The target is the carrier domain of the hydroxamate-type ferrichrome siderophore peptide synthetase from Schizosaccharomyces pombe: DGFQEKVILTISDFASIPFEKLSLNTKLSTIGIDSISAIQLSKDLREIFHLRISALDILNSSTINSLIRKLKRRR

The starting binder was an antibody Fv: VH: QITLKESGPTLVKPTQTLTLTCTFSGFSLDDPTIGVSWIRQPPGKALEWLALIFLDIDIFNNPSLKSRLTVTKDTSKNQVVLTMTNMDPVDTATYYCARSENPGFPDYWGQGTLVTVSS VL: DIQMTQSPSSLSTSVGDRVTITCRASQGINKNLAWYQQKPGKAPKLLIYEASSLQSGVASRFSGSGSGTDFTFTISSLQPEDVATYFCQQKFRGKRTFGQGTKLEIK

Predicted structure:
């Protein structure tokens, strides 16, 4: 899935974690996504993908997969 | 093995559009974890990271410059092209392209090309 | 954004001396910092990544340390070929910022 791959690559760059170490089941809390970083990640996702996404949306996403599903709904 | 080279005009007039091409060898942008960055250095000043492209994702460092910048790639030619509109004398700098592995640091750089913006 | 402040801006010392250059980040960046060497008229060369990891092919007299906000770059014994400008770069949370550089000269 091209969109899924793009989202995972964006998170990889943001969190400074190699792409191959991330999976759909990876919990956002384990890769350092907290309330402060979620603000910046939401800004990056809005700029890159042109989607309305908030820091709260990110914080309410337990895994990369759940965040991707939210982003897909907003396309 | 890994090389990058910047090419394009060395002199542009204010308001003109700058187009620079980075031609590289020894790696491929088909690998989604490999990217090319554009970085500039005004004479005697700090380096400024401008943009990164990997896969079809563009990341721009300075929001005030984002509207002026376009980065595109041609994977079959091993090229990345930077376009910067509405050039101003403050944009005079040496422009570099550099390879990086996401999420790593730029590890291979081109030699750079000085672009002077002057009437 | 995260600002990087380098110290000193210039340094003149003797062959064989120990050289120390510092970078301070305006907020914590863990170990997401690199050090580069740039000789006049040349492109930067990556020396140290992830604060302390030596890049392949780089002489062992170069080292780095630090975490969080304070980082140190060291040349254990200065050689004539080390005359250059040295600068740090952070890459944290999707942004990349360079220090202003430290010009190193030999007395």
């Amino acid at each position: 899935d091209g969109f899924q791959e793009k989202v995972i690559l964006t998170i990889s760059d943001f969190a400074s974690i190699p792409f191959e170490k991330l999976s759909l089941n990876t919990k956002l809390s384990t890769i350092g996504i907290d309330s402060i970083s979620a603000i910046q990640l939401s800004k990056d996702l809005r700029e890159i993908f042109h989607l309305r996404i908030s820091a709260l949306d990110i914080l309410n996403s337990s895994t990369i997969n759940s965040l991707i599903r939210k982003l897909k709904r907003r396309r | 093995q890994i090389t990058l080279k910047e090419s394009g005009p060395t002199l542009v007039k204010p308001t003109q559009t700058l187009t620079l091409t980075c031609t590289f060898s020894g790696f491929s942008l088909d690998d989604p974890t490999i990217g090319v960055s554009w970085i500039r250095q005004p004479p005697g000043k700090a380096l400024e990271w401008l943009a990164l492209i990997f896969l079809d994702i563009d990341i721009f460092n300075n929001p005030s410059l984002k509207s002026r910048l376009t980065v595109t790639k041609d994977t079959s030619k091993n090229q990345v092209v930077l376009t910067m509109t509405n050039m101003d004398p403050v944009d005079t700098a040496t422009y570099y392209c550099a390879r990086s592995e996401n999420p790593g640091f730029p590890d291979y750089w081109g030699q750079g090309t000085l672009v002077t913006v002057s009437s | 954004d995260i600002q990087m402040t380098q110290s000193p801006s210039s340094l003149s010392t003797s062959v064989g001396d120990r050289v120390t250059i510092t970078c301070r980040a305006s907020q914590g960046i863990n170990k997401n910092l690199a050090w580069y060497q740039q000789k006049p008229g040349k492109a930067p060369k990556l020396l140290i990544y992830e604060a302390s990891s030596l890049q392949s092919g780089v002489a062992s007299r170069f080292s780095g340390s630090g975490s969080g906000t304070d980082f140190t770059f060291t040349i254990s014994s200065l050689q004539p070929e080390d005359v250059a400008t040295y600068f740090c770069q952070q890459k944290f949370r999707g942004k990349r910022t360079f220090g202003q550089g430290t010009k190193l000269e030999i007395k």

The site was a mostly helical face of the target, mixing hydrophobic Leu9, Phe14 and Ile48 with charged Lys6, Asp13, Asp44 and Glu47, beside a loop carrying Ser16, Ile17 and Pro18. At the start, the antibody's CDR-H2 lay over Lys6 and Leu9, CDR-H3 covered the loop, and CDR-L3 met Asp13 and Phe14.

H: and L: mark the antibody's heavy and light chains, each numbered sequentially, and target residues have no prefix. All structures and binding changes here were computed, not measured. Each design was made from the best one so far, called the reference, and compared with it.

The first design combined H:threonine 33 to tryptophan with H:proline 103 to threonine, and predicted binding went sharply downward. H:Thr33 had rested against Phe19, and H:Pro103 against Ser16, Ile17 and Pro18. The mutant could not be placed reliably on the target, so there were no new contacts to interpret. A bulky indole may have crowded the interface, or CDR-H3 may have missed its rigid proline.

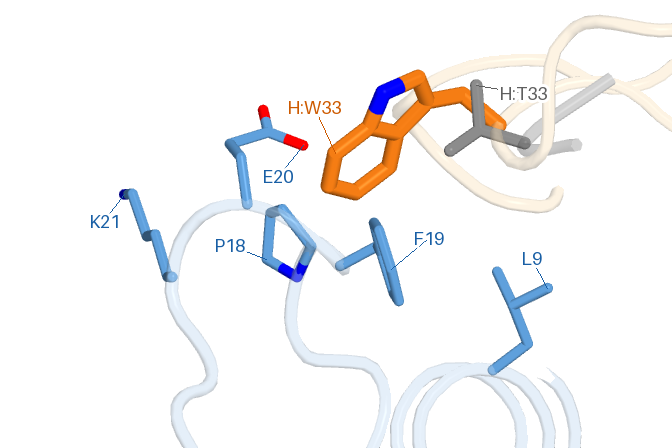
H:threonine 33 to tryptophan is laid onto the reference pose near Pro18, Phe19 and Glu20, with the old side chain gray, the new one orange and target residues blue. These views use one predicted model apiece and draw its polar contacts as dashes; some don't hold up in repeat predictions, and the text doesn't count them.

Next came H:phenylalanine 54 to leucine, which enhanced modelled binding. The phenylalanine had touched both Leu9 and Asp13, whereas leucine kept only the hydrophobic contact with Leu9. A smaller side chain plausibly left more room around Asp13, whose carboxylate is better served by polar partners. The gain came despite the loss of the salt bridge from H:Asp56 to Lys6, and H:Leu54 was carried forward.

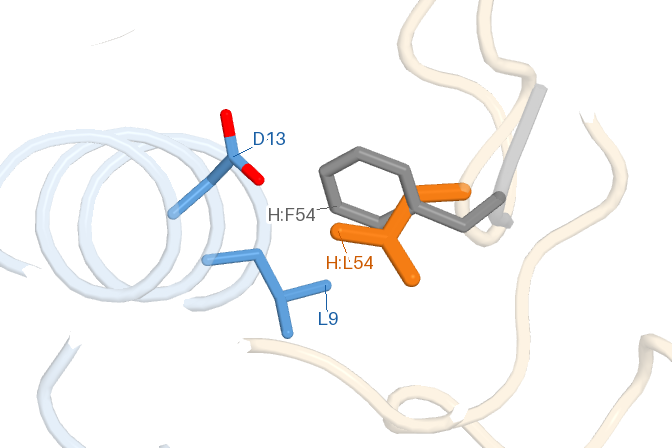
H:phenylalanine 54 to leucine is shown beside Leu9 and Asp13.

With H:phenylalanine 60 to arginine and L:lysine 95 to arginine, the predicted complex seemed more tightly bound. Neither arginine made a lasting target contact in this structure; previously, H:Phe60 had made none and L:Lys95 had only grazed Gln40. Elsewhere, H:Asp56 regained its bridge to Lys6, framework residue H:Lys66 paired with Glu47, and H:Ile59 came off Asp13. Extra positive charge may have suited this acidic face, though neither mutation could be credited alone. Both entered the reference.

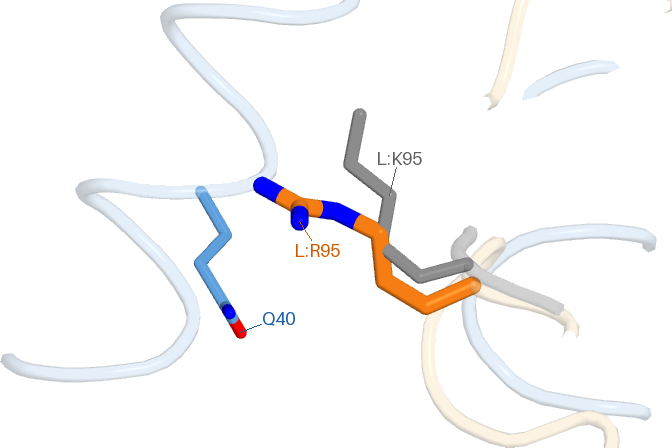
L:lysine 95 to arginine is shown with Gln40.

The design carrying H:aspartate 58 to valine and L:arginine 93 to asparagine looked like an improvement in predicted binding. H:Val58 only brushed Ile48, as the aspartate had, but it removed a negative charge near a hydrophobic side chain. L:Asn93 kept the backbone hydrogen bond and packing with Phe14 while giving up Ser37. CDR-H2 gained packing against Lys6, Leu9 and Thr10, suggesting a better seated loop.

Both mutations were kept. In this new reference, H:Arg60 reached Glu47, and L:Arg95 lay against Gln40 and formed a salt bridge with Asp44.

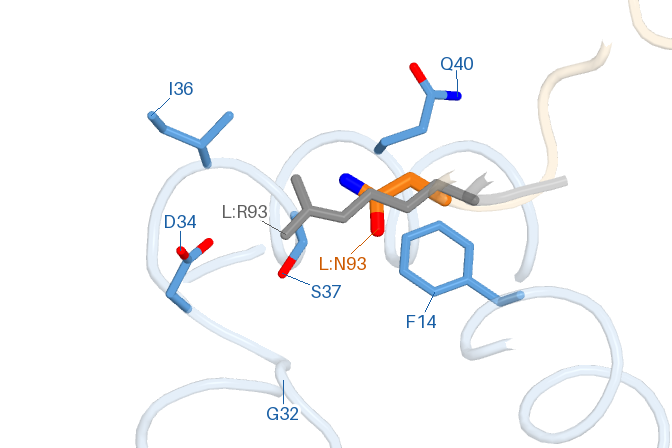
L:arginine 93 to asparagine is shown among Phe14, Asp34, Ser37 and Gln40.

Introduced into the reference, L:glycine 94 to valine produced a loss in computed binding. The glycine had made a backbone hydrogen bond with Phe14, which valine traded for packing against Phe14 and Asp44. Other contacts shifted too: L:Arg95 left Gln40 and gained Glu47, while H:Ile57 lost Thr10. Glycine permits close approaches and backbone shapes that a branched residue resists, which may be why it suited this part of CDR-L3.

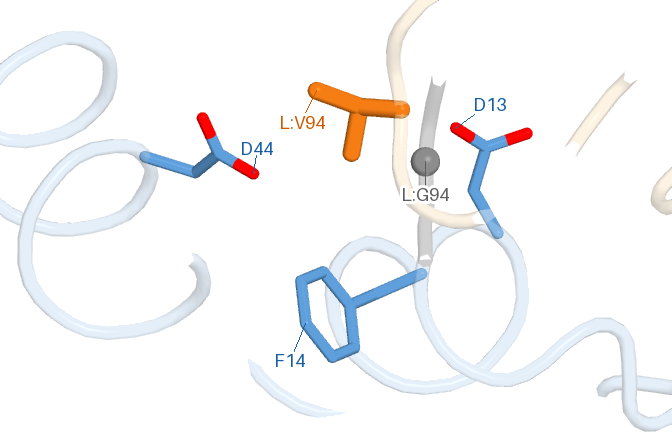
L:glycine 94 to valine is shown near Asp13, Phe14 and Asp44.

Against the same reference, H:aspartate 56 to threonine with H:isoleucine 57 to leucine kept predicted affinity at about baseline. Threonine gave up the salt bridge to Lys6 and only skimmed the helix. Leucine covered the same patch as isoleucine, made of Lys6, Leu9, Thr10 and Ile48. That hydrophobic coverage may have mattered more than the neighbouring charge pair. Neither mutation was adopted.

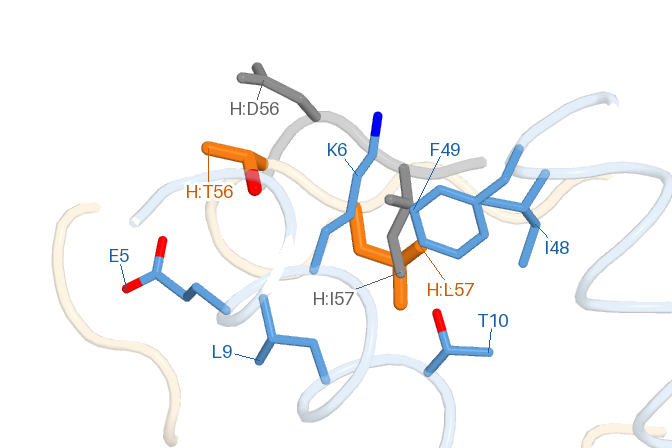
H:aspartate 56 to threonine and H:isoleucine 57 to leucine are shown with Lys6, Leu9, Thr10 and Ile48.

For H:leucine 54 to tryptophan, the direction of predicted binding was downward. Tryptophan kept Leu9 and added contact with Asp13, much like the original phenylalanine, while H:Ile57 lost Thr10. Both aromatics had now fared worse than leucine in single-mutation comparisons, suggesting that a large ring beside Asp13 cost more than its extra contact was worth.

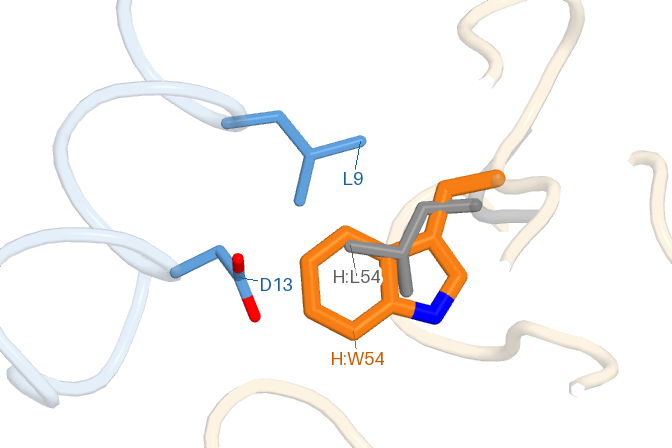
H:leucine 54 to tryptophan is shown beside Leu9 and Asp13.

Another design paired H:asparagine 102 to glutamate with L:asparagine 32 to serine, and modelled binding was diminished. H:Asn102 had hydrogen-bonded to Ser12, whereas glutamate put a negative charge close to Asp13. The light-chain position made only glancing contact with Ser16 either way. Charge repulsion was the likelier explanation, although the two mutations were never separated.

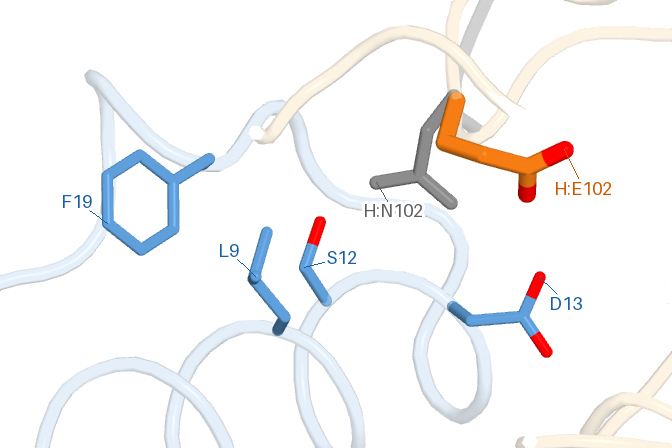
H:asparagine 102 to glutamate is shown with Leu9, Ser12, Asp13 and Phe19.

With L:glycine 94 to tyrosine and L:arginine 96 to tyrosine, the computed complex seemed far more loosely bound. L:Tyr94 lay against Asp44 and Ile48 instead of bonding to the Phe14 backbone. L:Tyr96 found no stable partner where arginine had formed a salt bridge with Asp13. Losing these neighbouring polar anchors together probably undermined CDR-L3.

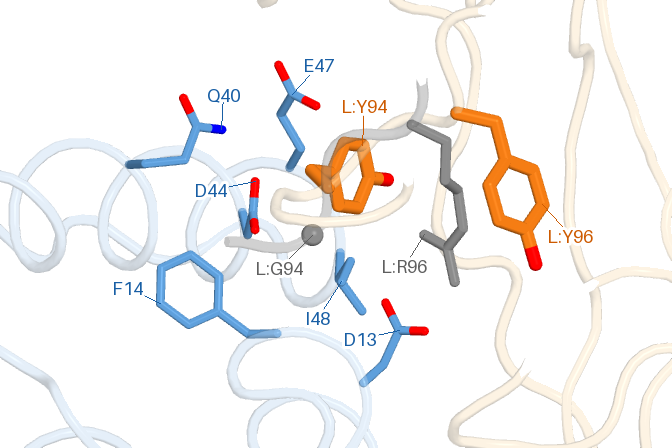
L:glycine 94 to tyrosine and L:arginine 96 to tyrosine are shown with Asp13, Phe14, Asp44 and Ile48.

Changing H:threonine 33 to arginine and H:leucine 52 to valine looked like a wash in the prediction. In this reference H:Thr33 only grazed Glu20, and arginine did no more despite its complementary charge. Valine lost the leucine's faint contact with Asp13, while H:Pro32 picked up Phe19. Both mutated positions seemed peripheral, and the reference stayed as it was.

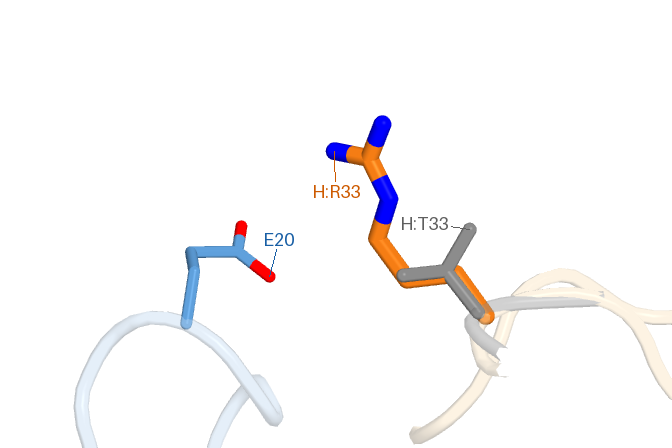
H:threonine 33 to arginine is shown near Glu20.

Introduced together, H:leucine 54 to asparagine and L:arginine 96 to asparagine produced a large loss in expected binding. The original residues had supplied hydrophobic packing against Leu9 and a positive partner for Asp13, and small, neutral, polar asparagine is poorly suited to either job. No trustworthy structure emerged for the mutant complex, so that explanation rested on the old contacts alone.

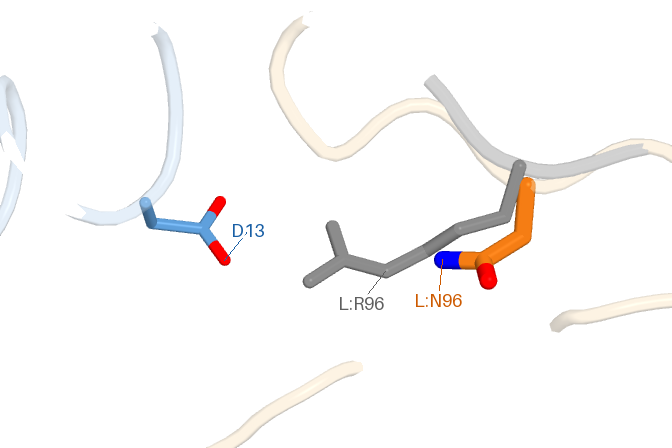
L:arginine 96 to asparagine is laid onto the reference pose beside Asp13.

Relative to the reference, L:asparagine 93 to serine with L:glycine 94 to leucine greatly lowered predicted affinity. Both positions lost their backbone hydrogen bonds to Phe14. Serine just reached Gln40, and leucine settled against Asp44 and Ile48. L:Phe92 gained packing with Phe14 and Gln40, but CDR-H2 lost contacts with Lys6 and Thr10. As with valine and tyrosine, a side chain in place of L:Gly94 appeared to disturb how the loop sat.

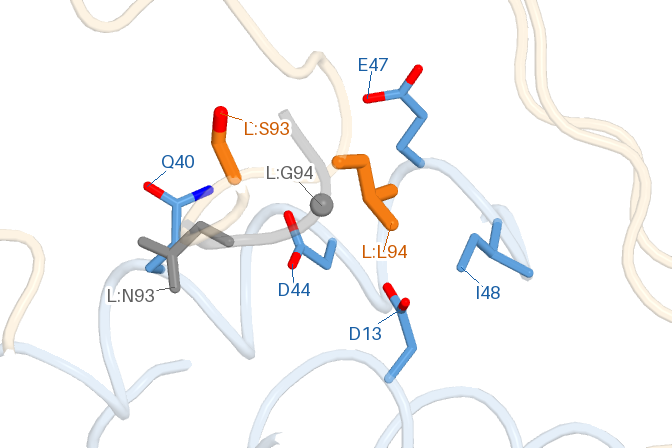
L:asparagine 93 to serine and L:glycine 94 to leucine are shown near Gln40, Asp44 and Ile48, with the old binder laid onto the new pose.

For H:isoleucine 59 to leucine plus H:arginine 60 to proline, computed binding fell steeply. H:Leu59 touched Leu9 where isoleucine had touched Asp13, and proline lost the arginine's bridge to Glu47. Packing at Lys6 and Thr10 also suffered, and L:Gly94 lost its bond to Phe14. Proline restricts the backbone and lacks an amide hydrogen, so it may have distorted CDR-H2, though it was not tested alone.

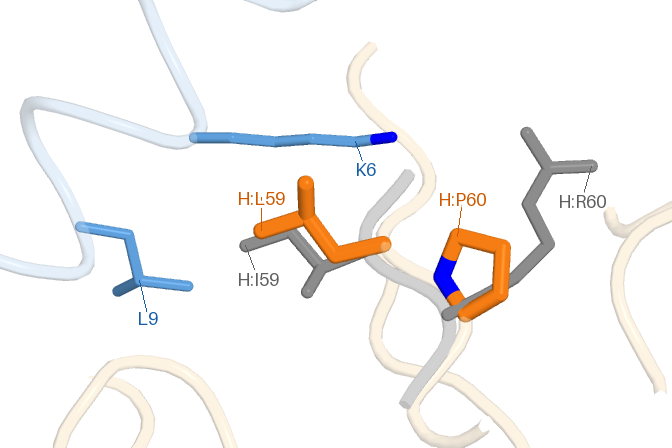
H:isoleucine 59 to leucine and H:arginine 60 to proline are shown with Lys6 and Leu9, with the old binder laid onto the new pose.

Then came L:asparagine 93 to arginine with L:arginine 95 to tyrosine, which diminished predicted binding. The restored L:Arg93 held on to Phe14 and added contacts with Ser37 and the Gly32 backbone. Tyrosine packed against Gln40 and hydrogen-bonded to it, but could not replace the salt bridge to Asp44. The H:Arg60 bridge to Glu47 and the L:Gly94 bond to Phe14 also disappeared, and the new contacts apparently did not compensate.

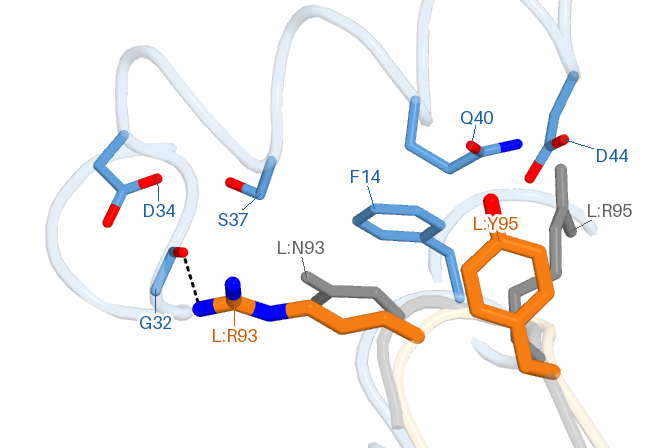
L:asparagine 93 to arginine and L:arginine 95 to tyrosine are shown with Phe14, Gly32, Ser37, Gln40 and Asp44.

With H:proline 103 to threonine and L:arginine 95 to isoleucine, the modelled complex seemed more loosely bound. Threonine retained Ser16 and Ile17 but lost Pro18, while isoleucine kept neither Gln40 nor Asp44. H:Leu55 also came away from Leu9. Poorer coverage of the target's loop, a hydrophobic residue facing a polar patch, or both could have been responsible.

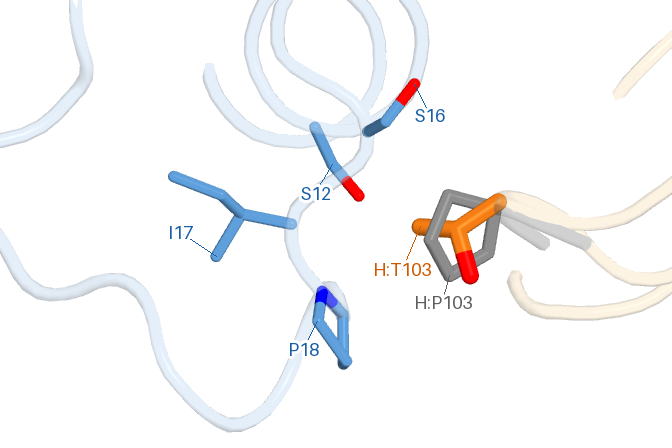
H:proline 103 to threonine is shown with Ser12, Ser16, Ile17 and Pro18.

Reverting L:asparagine 93 to arginine and L:arginine 95 to lysine looked like a draw for predicted binding, and the reference was retained. L:Arg93 lay against Phe14 and Ser37 without the backbone bond, and lysine held neither Gln40 nor Asp44, so the Asp44 bridge appeared dispensable. This design differed from the weaker L:Tyr95 design only at that position, suggesting that a flexible, positive side chain helped there even without a fixed partner.

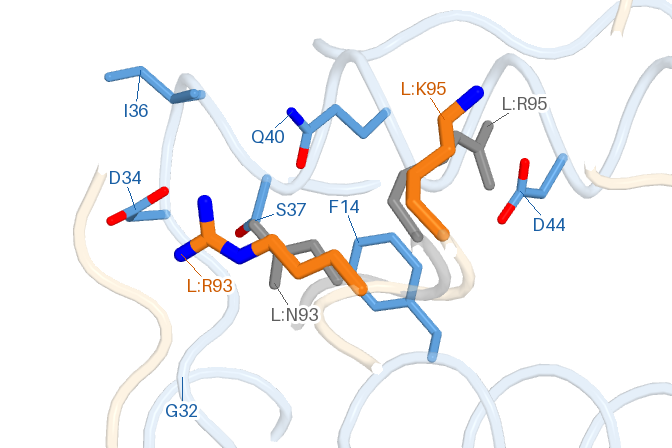
L:asparagine 93 to arginine and L:arginine 95 to lysine are shown with Phe14, Ser37, Gln40 and Asp44.

The best design overall was the fourth, carrying H:Leu54, H:Val58, H:Arg60, L:Asn93 and L:Arg95. Its interface was confidently modelled, and its predicted binding was far better than the starting antibody's.

Its sequence was: VH: QITLKESGPTLVKPTQTLTLTCTFSGFSLDDPTIGVSWIRQPPGKALEWLALILLDIVIRNNPSLKSRLTVTKDTSKNQVVLTMTNMDPVDTATYYCARSENPGFPDYWGQGTLVTVSS VL: DIQMTQSPSSLSTSVGDRVTITCRASQGINKNLAWYQQKPGKAPKLLIYEASSLQSGVASRFSGSGSGTDFTFTISSLQPEDVATYFCQQKFNGRRTFGQGTKLEIK

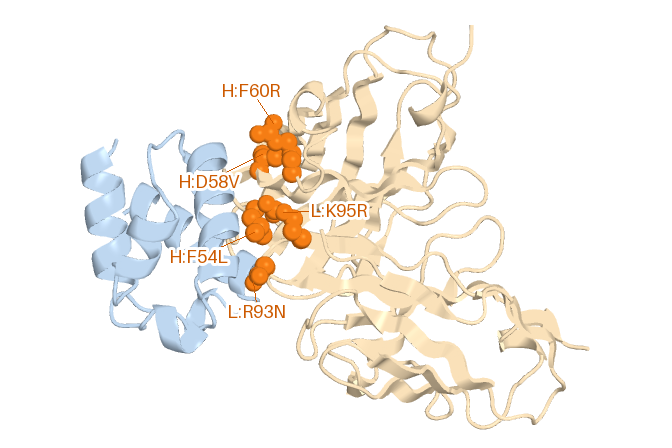
The whole final complex is shown with the target pale blue, the binder pale orange and the side chains that differ from the start as orange spheres.

For this target, the predictions favored aliphatic side chains over the Leu9 patch, supplied by H:Leu54, H:Leu55 and H:Ile57, with leucine tolerated at the last. Asp13 was met by positive L:Lys91 and L:Arg96, and the Phe14 backbone by L:Asn93 and L:Gly94. Every design that replaced that glycine fared worse. Neutral, polar H:Asn102 at Ser12 and compact H:Pro103 against the target's loop completed the core. Positive residues facing Asp44 and Glu47 seemed welcome, although individual salt bridges there, like the one to Lys6, could come and go.

The clearest things to avoid, each tested alone, were an aromatic in place of H:Leu54 and valine in place of L:Gly94. With less certainty, paired mutations argued against an acid beside Asp13, proline in place of H:Arg60, an uncharged replacement for L:Arg95, and giving up L:Arg96 or H:Pro103.